Our target is a lumazine-binding protein from Flavobacteriaceae, or possibly one domain of it: MKYTLLFFSMFISTLSISQESLSTANGKIIVGIFMNGYQAGDTLKMKSVMHPNMTMQRAYLSEEQENLLLYIKSSDLLNYAANAGKKLVWEEKLTDYIVNSDGNIAHIWVSYEYYKDGKFNHCGANSFTLVYTDESWKILNIIDSIRIGSCNKE

Our starting binder is a nanobody of 119 residues: EVQLVESGGGLVQPGRSLTLSCAASGFISDKAIMGWYRQAPGKQRELVAAILGKYELYADSVKGRFTISRDNAKNSIYLQMNSLRPEDTALYYCARAPPRGSGGDEFYWGQGTQVTVSS

Predicted complex (target, then binder):
Amino acid sequence: MKYTLLFFSMFISTLSISQESLSTANGKIIVGIFMNGYQAGDTLKMKSVMHPNMTMQRAYLSEEQENLLLYIKSSDLLNYAANAGKKLVWEEKLTDYIVNSDGNIAHIWVSYEYYKDGKFNHCGANSFTLVYTDESWKILNIIDSIRIGSCNKE
Amino acid sequence: EVQLVESGGGLVQPGRSLTLSCAASGFISDKAIMGWYRQAPGKQRELVAAILGKYELYADSVKGRFTISRDNAKNSIYLQMNSLRPEDTALYYCARAPPRGSGGDEFYWGQGTQVTVSS
């Protein structure tokens, strides 16, 4: 048995298994395609990076100072983009990205400034949850947070 | 190992056009992100255009002037650059997202093709 233990110490070069991870550059491109589709009213472009079961919420502070959560159906988001975005000059300027990825899940934190008719309106953040499925990264959930006034990045 | 070979760069006068080509050595799925980046002297590499399937994304500075396209039969992407300006002068890189990996900002990159816009 001593000779068998010597063979077990032989280094076996295992095949490198590439871990599926979302790079910062790819994360920006996926969010960019989604947001460009949204701004242009191009719902097919939006859907190209959406999971079929994508969900969305908006977190906000009510006038009564209550923290509330609005549920937004992805179909309503798509319908809004198709019908309203083309009529007004609204612009969401994405300012900062933080991408975290582990295996087949990823999260993207995106800070934004919102402009209406060329004038600053508000800022906020989007929390994107992505999954790698069907050989691509898809947005599974968005939580939007709106802040009126100061856009604190610190 | 995937290799990307850019071609079509050169010296042109402002207002002229160029077409860049990028051939990949391996199969590129329609689900993979392909793109063009550029780097001017003393500047960081920046996205010019990207394509995912048939859907395109452009940097604001080139929107309306540049067009990215994909030919899956030739395993290639292209960048049509119209109305070139001196500020478009840069080394242009073809990029492909890794099929699987550790993440980060690593694309498969070509060696680049120089575009110089000058009178």

Let's begin with the site, numbering each chain sequentially rather than by an antibody scheme. The target presents two hydrophobic helix residues, I29 and I33. The binder gathers its own I33, L47, A50 and L57 around the first and sets L52 against the second, while its Y55 lies against target L44, K45 and S48. Elsewhere, salt bridges join binder K31 to target D134 and binder R100 to target E20.

Every structure and effect here comes from a computed prediction of the interface, and none is measured. Each variant makes one edit to the best design so far, the incumbent.

We start in CDR2, with E to P at position 56. Here's the takeaway: predicted binding improves, and the edit is kept. Both residues hydrogen-bond to target K45 through their backbone, so the contacts don't explain the gain. Proline may help by holding that backbone in a useful shape.

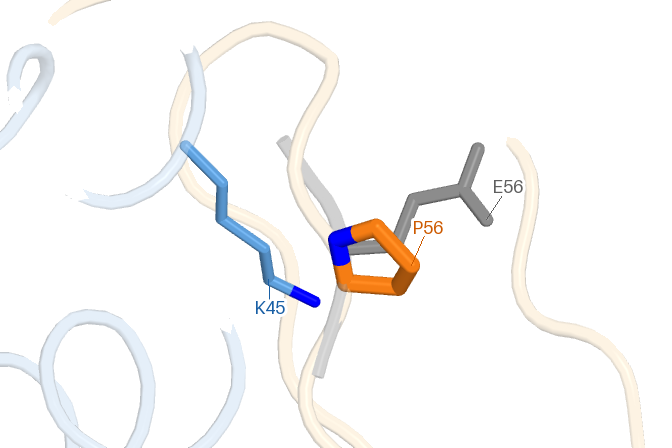
E to P at position 56, with the old side chain in gray, the new one in orange and target K45 in blue. Here and below, any dashes link polar atoms that lie close in one sampled model; a bond that most other predictions lack is treated as absent in the text.

At the same position, P to L is predicted to destabilize the complex greatly. Where proline offers its backbone to target K45, the leucine variant cannot be placed reliably on the target at all. That fits a role for proline's rigidity, though we have no contacts to check it against. P56 stays.

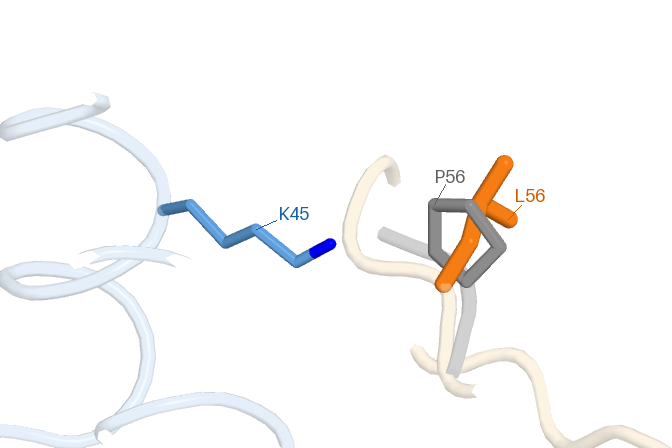
P to L at position 56 beside target K45, with the variant superimposed on the incumbent.

Now to CDR3, with E to A at position 106. The complex is likely tighter than the incumbent's, so we carry A106 forward. The glutamate has no consistent partner, and alanine only grazes target S23, A25 and N26. The benefit may come from removing a charged side chain that gains nothing by sitting near the target.

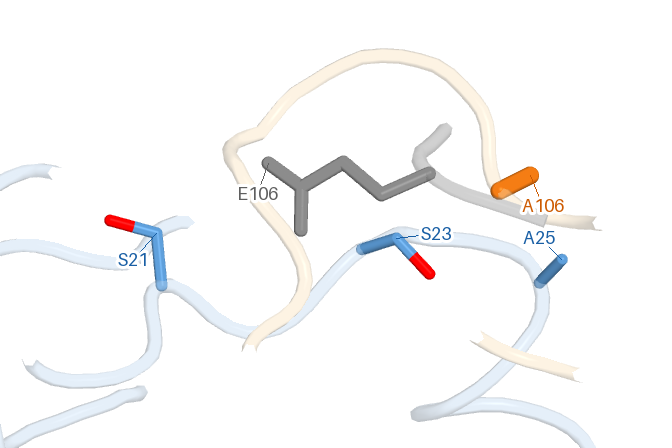
E to A at position 106, shown with target S21, S23 and A25.

For P to R at position 98, the takeaway is that predicted binding improves, and R98 joins the incumbent. Proline makes no lasting contact here, whereas arginine's backbone hydrogen-bonds to target N26. Since that bond doesn't use the side chain, freeing the backbone from proline may matter more than adding a charge.

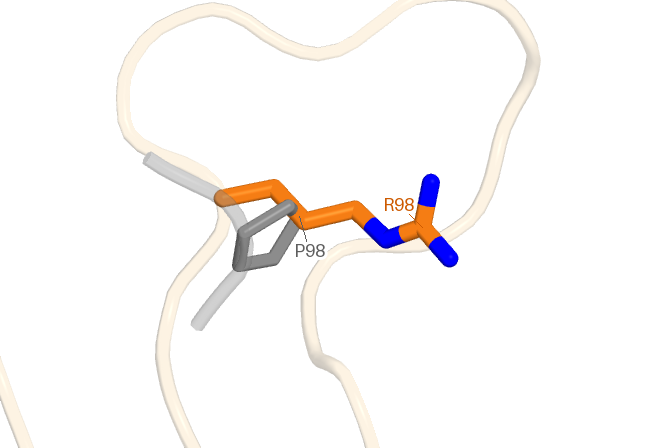
P to R at position 98, with no target residue near enough to draw.

Y to H at position 55 leaves the modelled complex about as stable as before. Histidine rests against the same target residues, L44, K45 and S48, and binder F107 picks up a contact with target N26. A smaller aromatic ring can apparently do the job, but with no clear gain, Y55 remains.

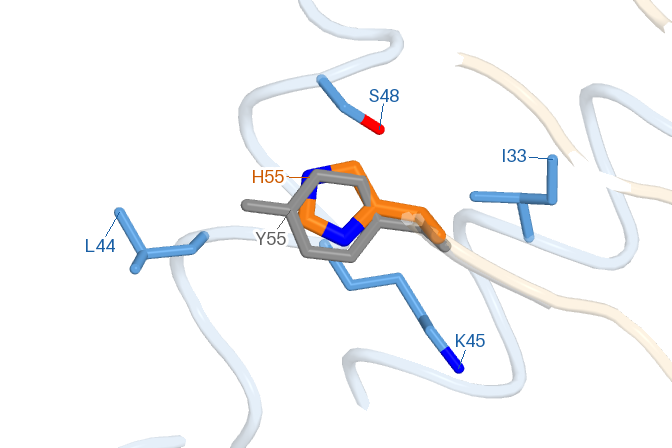
Y to H at position 55, alongside target I33, L44, K45 and S48.

With Y to V at position 55, the complex is likely far looser than the incumbent's. Valine still meets target K45 and S48 but loses L44. Binder L57 gains target I33, while binder P99 loses its backbone hydrogen bond to target W137. A short, branched side chain probably cannot span the patch that a ring covers.

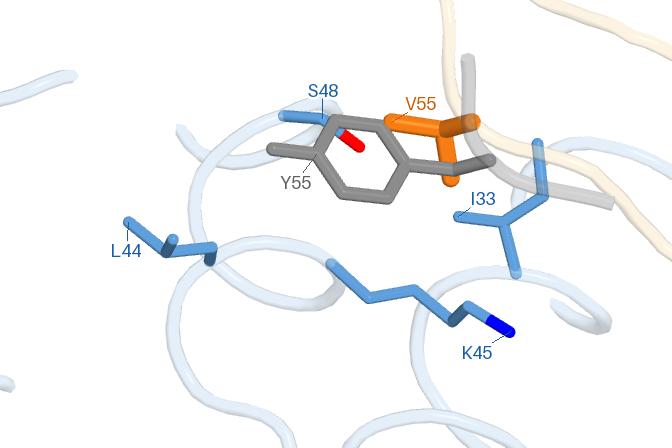
Y to V at position 55, with target I33, L44, K45 and S48 in view.

What about L to N at position 57? Predicted binding deteriorates sharply. Leucine covers target I29 and G32; asparagine keeps G32 and adds a hydrogen bond to target N36, but lets go of I29. Binder F107 now reaches I29, yet neither new contact seems to replace leucine's hydrophobic cover. We keep L57.

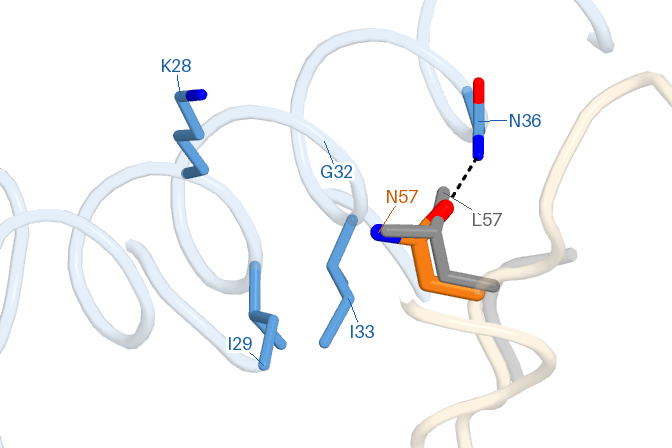
L to N at position 57, shown with target K28, I29, G32, I33 and N36.

R to H at position 98 leaves the complex's predicted stability essentially unchanged, so R98 stays. The backbone hydrogen bond to target N26 fades to a light touch, and binder F107 gains contact with target I29. Neither arginine nor that bond looks essential, which supports the idea that the earlier gain comes from removing proline.

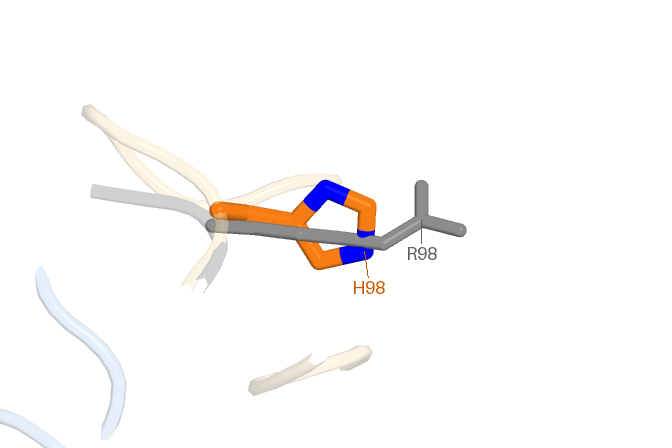
R to H at position 98, where no target residue lies close enough to be shown.

The complex bearing Y to I at position 55 is likely much looser than the incumbent's. Of tyrosine's three target partners, isoleucine retains only K45, and a new contact between binder L57 and target I33 doesn't make up the difference. Hydrophobic character alone appears insufficient here.

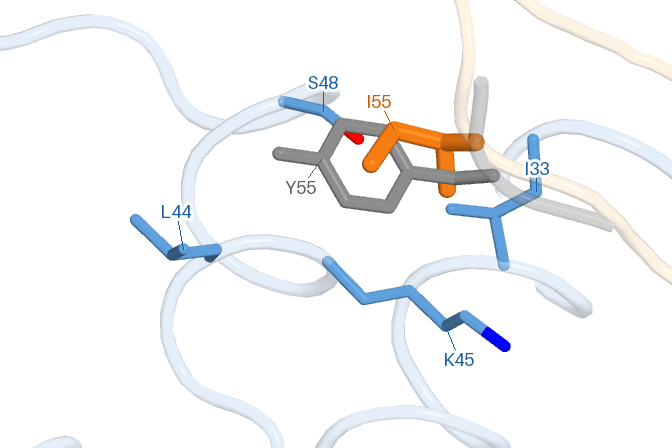
Y to I at position 55, drawn with target I33, L44, K45 and S48.

Take Y to L at position 55: predicted binding deteriorates severely, and tyrosine stays. This variant yields no trustworthy arrangement on the target, so we cannot say what becomes of the contacts with target L44, K45 and S48. With three aliphatic replacements faring badly and histidine tolerated, a flat aromatic ring looks like the important feature.

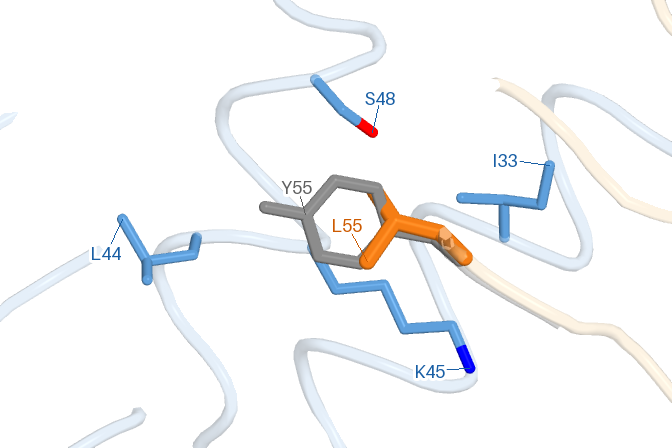
Y to L at position 55, shown with target I33, L44, K45 and S48.

A to F at position 50 is predicted to destabilize the complex, so A50 remains. Either side chain sits against target I29, and with phenylalanine, binder L47 and F107 close in on it too. The added contacts don't explain the loss, but a large ring may crowd a spot where a methyl group already fits.

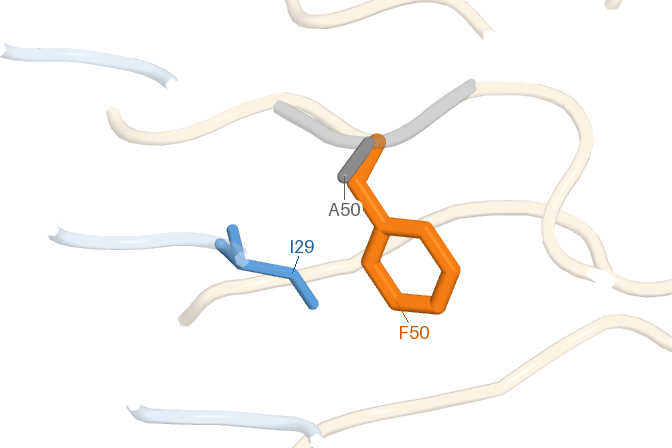
A to F at position 50, beside target I29.

With S to Q at position 102, the complex is likely no different from the incumbent's, and we keep serine. It brushes target S18 and Q19, while glutamine brushes Q19 and E20. The longer polar side chain seems merely to exchange one marginal contact for another.

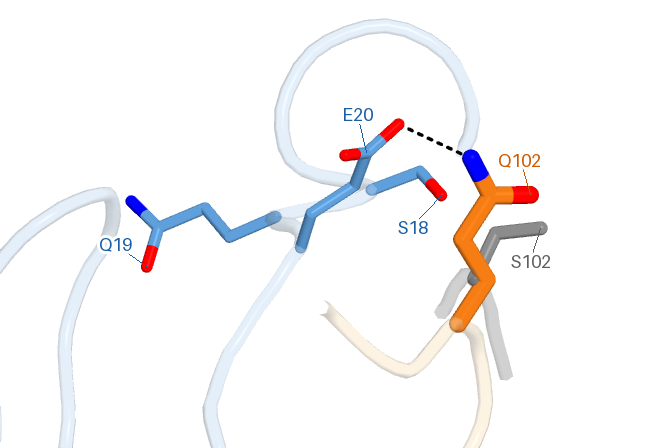
S to Q at position 102, with target S18, Q19 and E20 in view.

Here's the takeaway for P to W at position 99: predicted binding deteriorates. Proline's backbone hydrogen-bonds to target W137. Tryptophan instead lies against target E20, Y132 and W137 and forms a backbone-to-backbone hydrogen bond with S21, while binder R100 loses its contact with Y132. The bulky ring may displace its neighbour or reshape the loop. P99 stays.

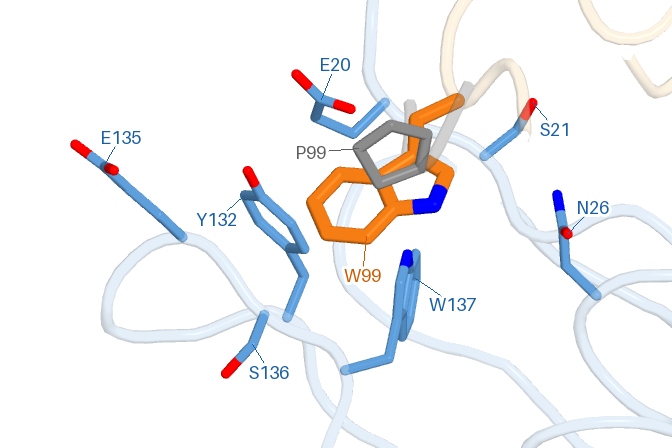
P to W at position 99, among target residues including E20, S21, Y132 and W137.

S to T at position 102 leaves the modelled complex about as stable, and the incumbent stands. Faint contacts with target S18 and Q19 give way to a faint one with E20. As with glutamine, this suggests a position at the fringe of the interface.

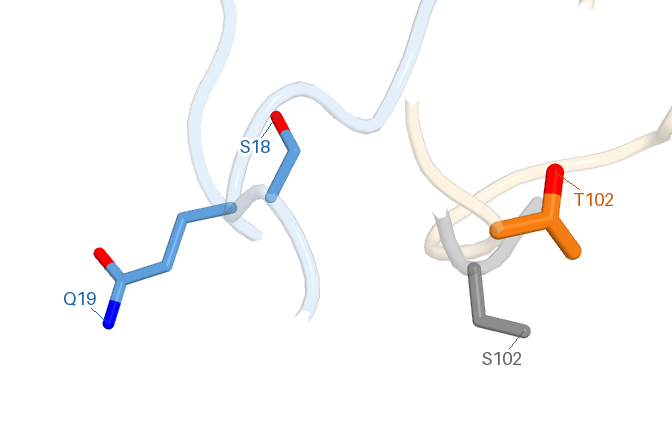
S to T at position 102, alongside target S18 and Q19.

With A to V at position 97, the complex is likely far looser than the incumbent's, so we keep alanine. It only skims target N26, whereas valine presses against it. Closer contact need not be favourable: the branched side chain may crowd this polar residue or shift the base of CDR3.

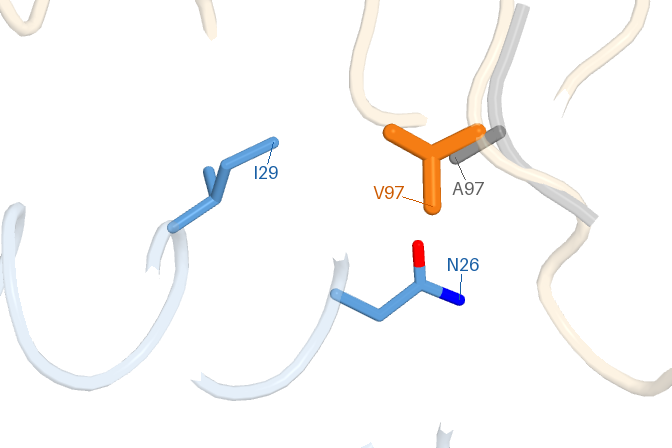
A to V at position 97, drawn with target N26 and I29.

That makes our best design the one carrying E to P at position 56, P to R at position 98 and E to A at position 106. It is predicted to bind far better than the start, and it reads: EVQLVESGGGLVQPGRSLTLSCAASGFISDKAIMGWYRQAPGKQRELVAAILGKYPLYADSVKGRFTISRDNAKNSIYLQMNSLRPEDTALYYCARARPRGSGGDAFYWGQGTQVTVSS

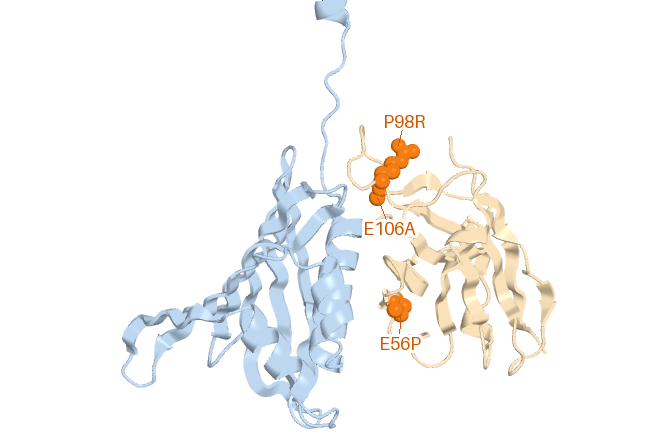
The whole final complex, with the target in pale blue, the binder in pale orange and the side chains that differ from the start as orange spheres.

So what does this target want? The predictions favour hydrophobic cover for its I29 and I33, supplied by binder I33, A50, L52 and L57, with position 50 kept small and 57 nonpolar. They favour an aromatic ring at binder position 55, tyrosine or histidine, across target L44, K45 and S48, followed by proline at 56.

In CDR3, they favour alanine at 97 and 106, arginine or histidine over proline at 98, and proline at 99, whose backbone bonds to target W137. Position 102 accepts each polar residue tried. Binder K31 meets target D134 and E135, and binder R100 meets target E20, N104 and Y132, though no variant tests either position.

What the predictions disfavour is an aliphatic side chain at 55, leucine at 56, trading hydrophobic cover for a hydrogen bond at 57, and extra bulk at 50, 97 or 99, even when that bulk adds contacts.